Substitutions in a nanobody directed at a YueH family protein

The target is a YueH family protein from Staphylococcus auricularis.

Target sequence: MKIRALPDAFNHARTYMMHHPDAHVYLIAIPDFEWSIELAEDASQNDVEETLVLHLFSEMDEPQATLLASYISNWIFEDKGANE

Starting nanobody, numbered sequentially along the chain: QVQLVESGGGLVQAGGSLRLSCVVSGSISSSGLMGWYRQAPGKQRELVAAINSSGSTGYVDSVKGRFTISKDNAKKTVYLQMNSLKPEDTADYFCNLRNLRDPDLDVWGQGTQVTVSS

Modelled complex:
């Protein structure tokens, strides 16, 4: 399990990432937003980013959702590169 | 070379329903995020609903439970079913196709007006 503080635009909210290889998912959780998502391990970066935007619409406006989806998707794919 | 044409707007009384259609024509080289946006007079354009290439959907809170986005890949059409319409839903509704990782793929339709009378 890895933890990263989000940028200032998101008030440095603590974000948790867990790779669950047996379930073939990444779990992302942001407790300050009461929000979490499971993402397919084999999804492309574009598909991950689109899925994140879709599920963030209920939490924030579209420009903020797009920005946050980019940060999270980049983090997931940095992690995939580091663990391989 | 991708074009979006909206239809289905009109005047409807509060509590009524409308179904908007967005027909995609031209060559689509990659999948993208499709969305419905709306713009009321004197307000900024806002996202209403979106659907991705795998068929997953997202909605803003103000329309959840009332609006449904769907697509028919055979007809190259995206729909917005609008139920339980309210006067505050009055706006120009725009269809959008974009790829979040390729800014050159950002296409808009001309829009269709929805007016909800009380």
């Amino acid at each position: 399990m890895k933890i990263r503080a989000l940028p200032d635009a998101f008030n440095h909210a603590r974000t948790y990432m867990m790779h669950h290889p047996d379930a073939h998912v990444y779990l992302i959780a942001i407790p300050d937003f009461e929000w979490s998502i499971e993402l397919a391990e084999d999804a492309s970066q574009n598909d991950v980013e689109e899925t994140l935007v879709l599920h963030l619409f209920s939490e924030m406006d579209e420009p903020q959702a797009t920005l946050l989806a980019s940060y999270i998707s980049n983090w997931i794919f940095e992690d995939k590169g580091a663990n391989e | 070379q991708v074009q979006l044409v909206e239809s289905g707007g009109g005047l409807v009384q509060a509590g009524g329903s409308l179904r908007l259609s967005c027909v995609v024509s031209g060559s689509i080289s990659s999948s993208g995020l499709m969305g419905w946006y709306r713009q009321a007079p004197g307000k900024q354009r806002e996202l209403v609903a979106a659907i991705n290439s795998s068929g997953s959907t997202g909605y803003v809170d103000s329309v959840k439970g009332r609006f449904t986005i769907s697509k028919d890949n055979a007809k190259k059409t995206v729909y917005l079913q609008m139920n339980s319409l309210k006067p505050e839903d009055t706006a120009d509704y725009f269809c959008n196709l974009r790829n979040l990782r390729d800014p050159d793929l950002d296409v808009w339709g001309q829009g269709t007006q929805v007016t909800v009378s009380s």

All structures here are computed, and every effect on binding is a prediction drawn from them rather than a measurement.

1. Against the target, S54W makes for a worse predicted binder. The binder's S54, in CDR2, has no consistent contact with the target, and with tryptophan there the complex cannot be modelled reliably. The large indole ring may be hard to accommodate among its present neighbours. The starting design remains the parent sequence.

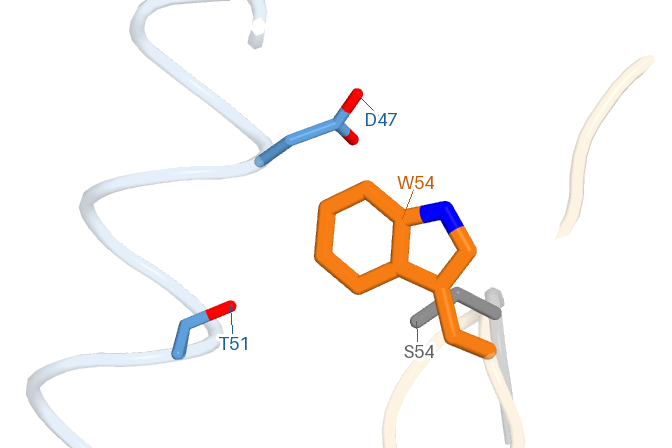
S54W near target D47 and T51, with the old side chain in gray, the new one in orange and target residues in blue. Here and below, any dashes link polar atoms that lie close in one sampled model; only those that persist from model to model count as bonds in the text.

2. The L33F variant is predicted to bind the target about as well as the parent sequence. In CDR1, L33 rests against target E50 and L54, and phenylalanine keeps these contacts while also reaching target V53. The site appears to have room for an aromatic ring, but the added contact brings no clear benefit, and leucine stays.

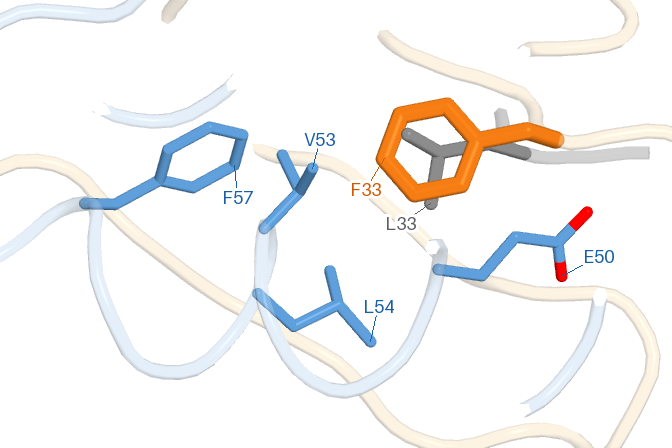
L33F with target E50, V53, L54 and F57.

3. For the G58I variant, the predicted binding affinity declines. G58 of CDR2 only grazes target L54 and F57. Although isoleucine might seem to suit these hydrophobic residues, the variant has no dependable modelled arrangement on the target. Space may be too limited for a side chain, or the backbone may need glycine's flexibility. G58 is retained.

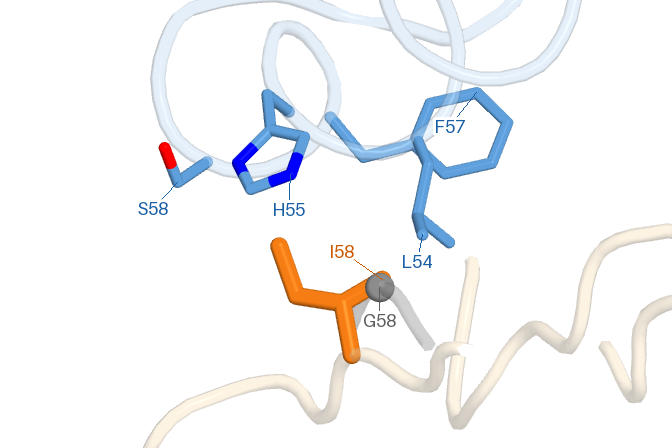
G58I with target L54, H55, F57 and S58.

4. R101T makes for a weaker binder in the prediction. R101, in CDR3, lies along target Q45 and N46 and forms a salt bridge with target E49. Threonine has neither the reach nor the positive charge for that pairing, which plausibly explains why the placement of the binder becomes uncertain. The parent sequence keeps its arginine.

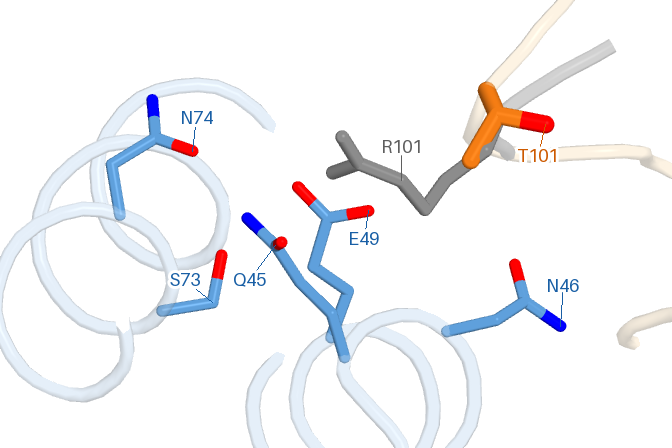
R101T with target Q45, N46, E49, S73 and N74.

5. The G32Q variant is expected to bind the target less well. G32 of CDR1 just brushes target E50. Glutamine could in principle donate a hydrogen bond to that carboxylate, but no trustworthy model of the complex emerges. Crowding or an altered loop shape could be responsible, and the substitution is dropped.

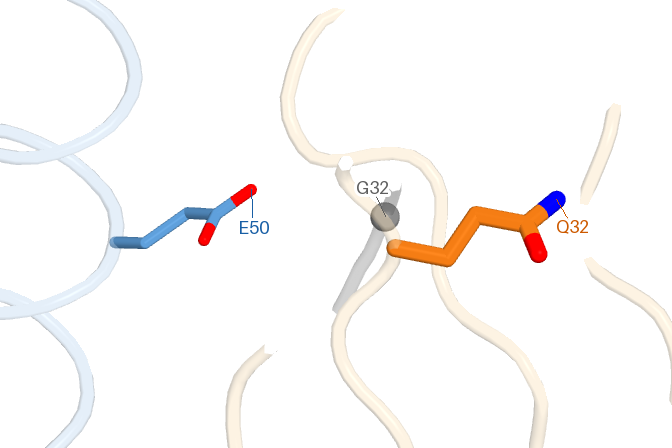
G32Q beside target E50.

6. For the S56N+G58R variant, the computed affinity falls. Both CDR2 positions originally make only glancing contact, S56 with target L54 and G58 with target L54 and F57, and the variant cannot be placed with confidence. The loss cannot be assigned to either substitution, although it agrees with G58I in suggesting that binder position 58 dislikes bulk. Neither is kept.

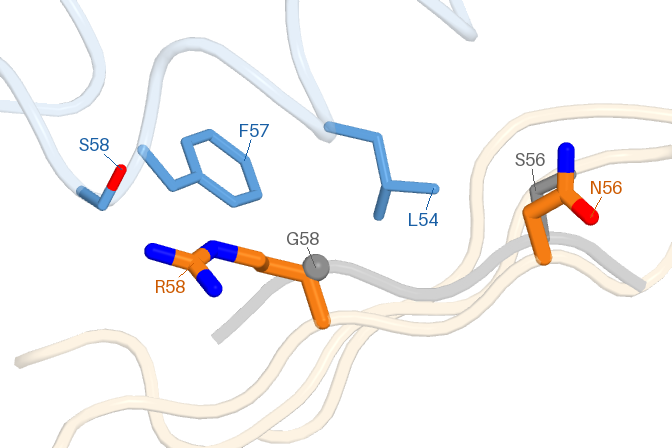
S56N+G58R with target L54, F57 and S58.

7. Against the target, L100F makes for a far better predicted binder. L100 of CDR3 sits against target E49, E50 and V53. Phenylalanine preserves these contacts, extends to target T66 and forms a backbone hydrogen bond to target N46, while the binder's L33 now meets target V53. The broad ring probably fills this stretch of helical surface more completely and helps to seat the loop. This variant becomes the parent sequence.

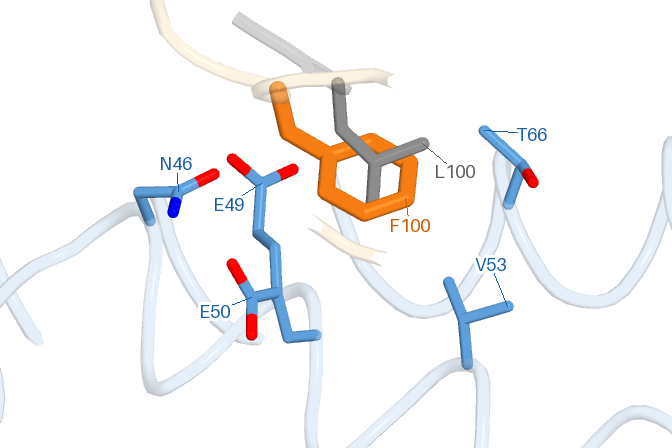
L100F with target N46, E49, E50, V53 and T66.

8. The A50V variant is predicted to bind the target far worse. The methyl group of A50, in CDR2, lies against the ring of target F57, and with valine in its place no reliable bound structure is obtained. Since both residues are hydrophobic, size and branching are the likelier problem, implying a close fit around the ring. Alanine is retained.

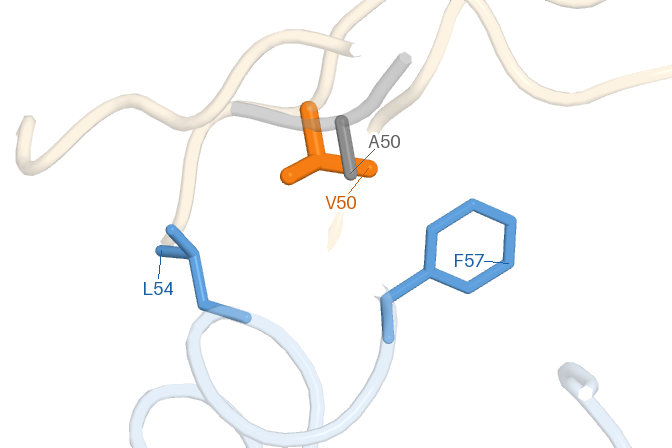
A50V with target L54 and F57.

9. For the L33I+Y59N variant, the modelled affinity declines steeply. In the parent sequence, L33 contacts target E50 and V53, while Y59 of CDR2 lightly touches target F57 and S58. The variant's position on the target is unresolved. Either reshaping the CDR1 side chain or removing the aromatic ring could do the damage, and this variant cannot separate the two. Both are discarded.

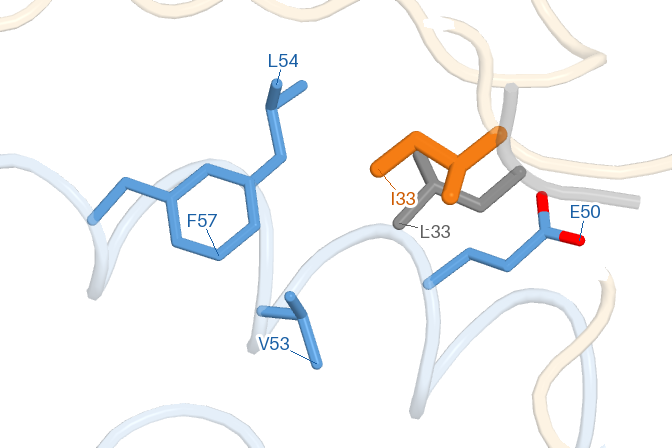
The L33I substitution with target E50, V53, L54 and F57.

10. S56E makes for a better binder in the prediction. Where the binder's serine only skims target L54, glutamate lies against it and forms a hydrogen bond to target H55. The binder's N52 also gains a hydrogen bond to target T51. Glutamate seems well matched here, with methylene groups to cover the leucine and a carboxylate that reaches the histidine. The parent sequence now carries S56E+L100F.

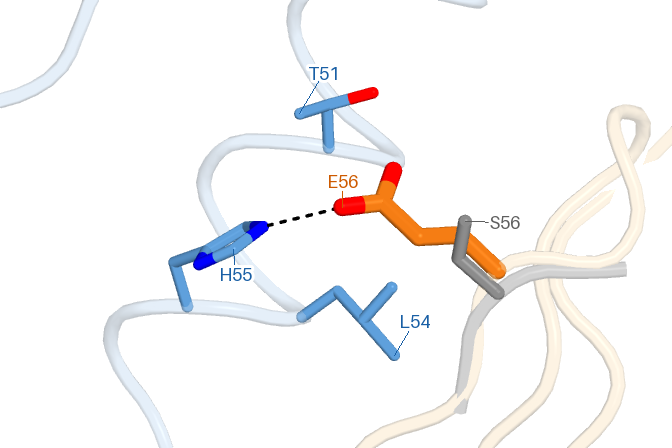
S56E with target T51, L54 and H55.

11. The S54W variant of this new parent sequence is expected to bind the target about as well. Tryptophan now finds target D47, where serine has no lasting contact, but the bond between binder N52 and target T51 disappears. The gain and the loss may offset each other. The contrast with the first variant suggests that the effect of tryptophan depends on the surrounding sequence. The substitution is not adopted.

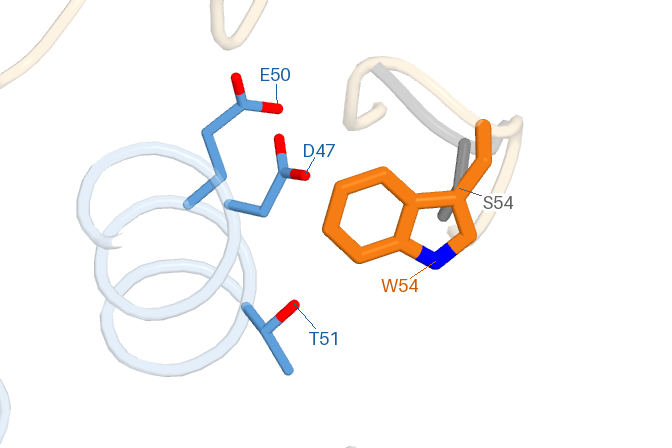
S54W with target D47, E50 and T51.

12. For the L33I variant, the predicted affinity drops sharply. Isoleucine stays against target E50 and adds a backbone hydrogen bond to it, but exchanges target V53 for L54, and binder N52 loses its bond to target T51. Branching at the beta carbon may shift how CDR1 sits on the helix. L33I alone is thus enough for a large loss, leaving the effect of Y59N unknown. Leucine remains.

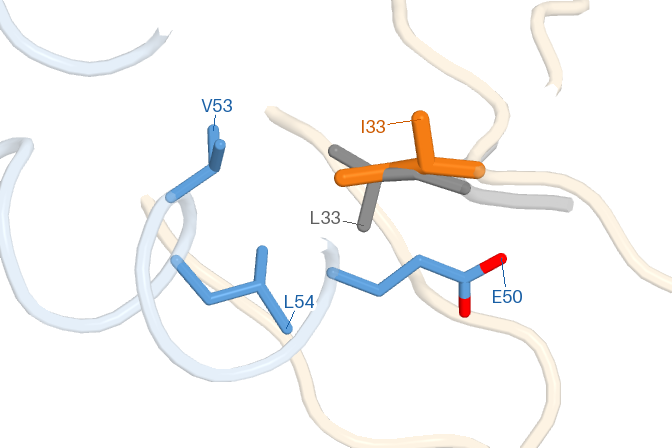
L33I with target E50, V53 and L54.

13. Against the target, L33F again makes for an essentially unchanged binder in the prediction. Phenylalanine keeps leucine's contacts with target E50 and V53 and adds L54. The bond from binder N52 to target T51 is lost here too, so its absence is unlikely to explain the L33I result. Keeping hold of target V53 may matter more. The parent sequence stands.

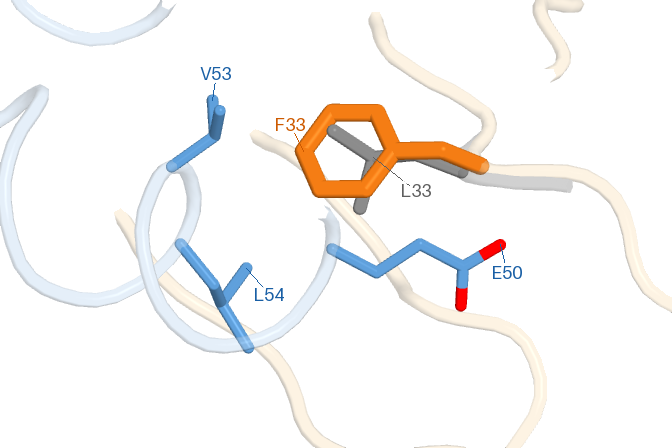
L33F with target E50, V53 and L54.

14. The F100P variant is predicted to bind the target much worse. Proline still touches target E49 and E50 but gives up V53, T66 and the backbone hydrogen bond to N46. A new hydrogen bond from binder R98 to target T66 does not compensate. Proline is small, constrains the loop and lacks an amide hydrogen, any of which could contribute. Together with L100F, this points to a need for a large hydrophobic side chain, and F100 is kept.

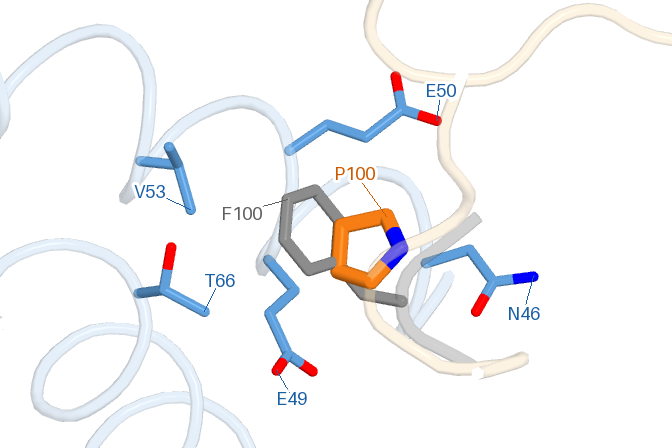
F100P with target N46, E49, E50, V53 and T66.

15. For the L33E variant, the computed affinity declines greatly. Glutamate loses target V53 and contacts only E50, probably an unfavourable meeting of like charges. Although binder R98 gains a hydrogen bond to target T66, the binder's Y37, N52 and F100 lose theirs to target E62, T51 and N46, respectively. The disturbance therefore reaches the framework and both other loops. L33 is retained.

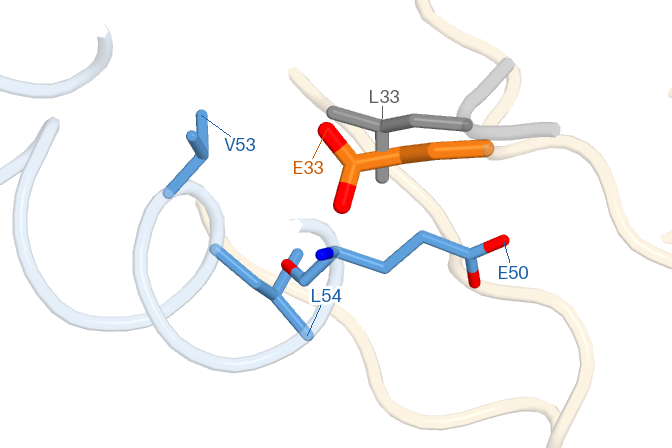
L33E with target E50, V53 and L54.

16. R98G makes for a far worse predicted binder. R98 of CDR3 forms a salt bridge with target E62, whereas glycine has no stable contact. The framework residue Y37 also loses its hydrogen bond to that glutamate, and binder N52 loses both its contact with target E50 and its bond to T51. The arginine appears to anchor more of the interface than its own pairing, though added loop flexibility may contribute to the loss. It stays in place.

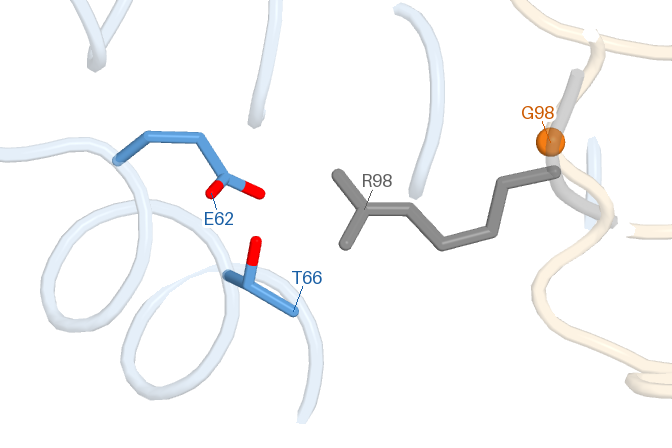
R98G with target E62 and T66.

17. The E56N variant is expected to bind the target worse. Asparagine makes only slight contact with target L54 and no hydrogen bond to H55, and the bond between binder N52 and target T51 goes as well. This resembles the situation with the original serine, suggesting that a polar group is insufficient without glutamate's length or charge. E56 is kept.

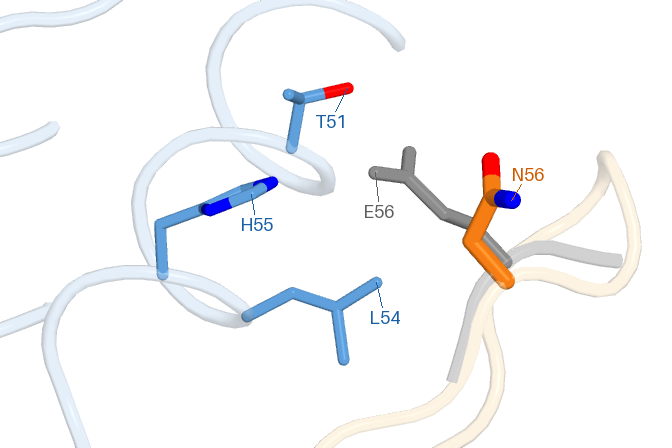
E56N with target T51, L54 and H55.

18. For the N52S+S54W variant, the predicted binding affinity improves. In CDR2, N52 lies against target E50 and L54 and bonds to T51, whereas serine has only marginal contact with E50 and L54. W54, replacing a serine with no regular partner, spreads over target D47, E50 and T51, and binder N99 gains contact with target N46. Because S54W alone is neutral in the same parent sequence, the smaller residue at position 52 plausibly makes room for the indole. N52S is not tested alone, so the gain belongs to the pair, and both are kept.

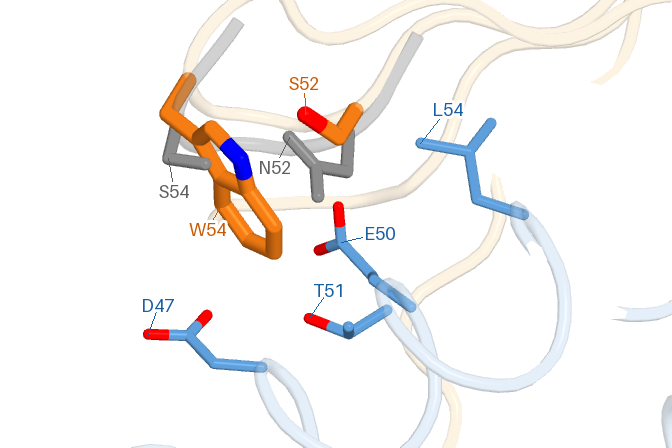
N52S+S54W with target D47, E50, T51 and L54.

The best design overall is this last variant, N52S+S54W+S56E+L100F. It is predicted to bind far better than the starting nanobody, and its interface is modelled with confidence.

Final sequence: QVQLVESGGGLVQAGGSLRLSCVVSGSISSSGLMGWYRQAPGKQRELVAAISSWGETGYVDSVKGRFTISKDNAKKTVYLQMNSLKPEDTADYFCNLRNFRDPDLDVWGQGTQVTVSS

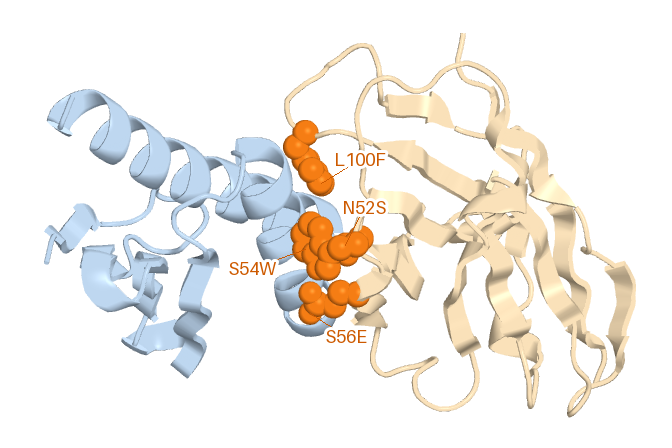
The final complex, with the target in pale blue, the binder in pale orange and the side chains that differ from the start as orange spheres.

On this acidic, helical face of the target, the predictions favor a CDR3 that combines positive charge with a large hydrophobic residue. The binder's R98 pairs with target E62, which framework Y37 also engages, and its R101 pairs with target E49. Between them, F100 covers target E49, E50, V53 and T66, and provides the largest predicted improvement. In CDR1, position 33 is best served by leucine or phenylalanine against target E50 and V53. Target F57 is met by the binder's small A50 and the framework residues L47 and V60. In CDR2, the models favor glutamate at position 56 for target L54 and H55, and tryptophan at 54 when serine accompanies it at 52, with binder S53 hydrogen bonding to target E50.

The predictions disfavor replacing either CDR3 arginine with a short, uncharged residue, or placing proline at binder position 100, isoleucine or glutamate at 33, or a short polar residue at 56. They also argue against enlarging the binder's G32, A50 or G58, where the small original residues fare better than every replacement tried.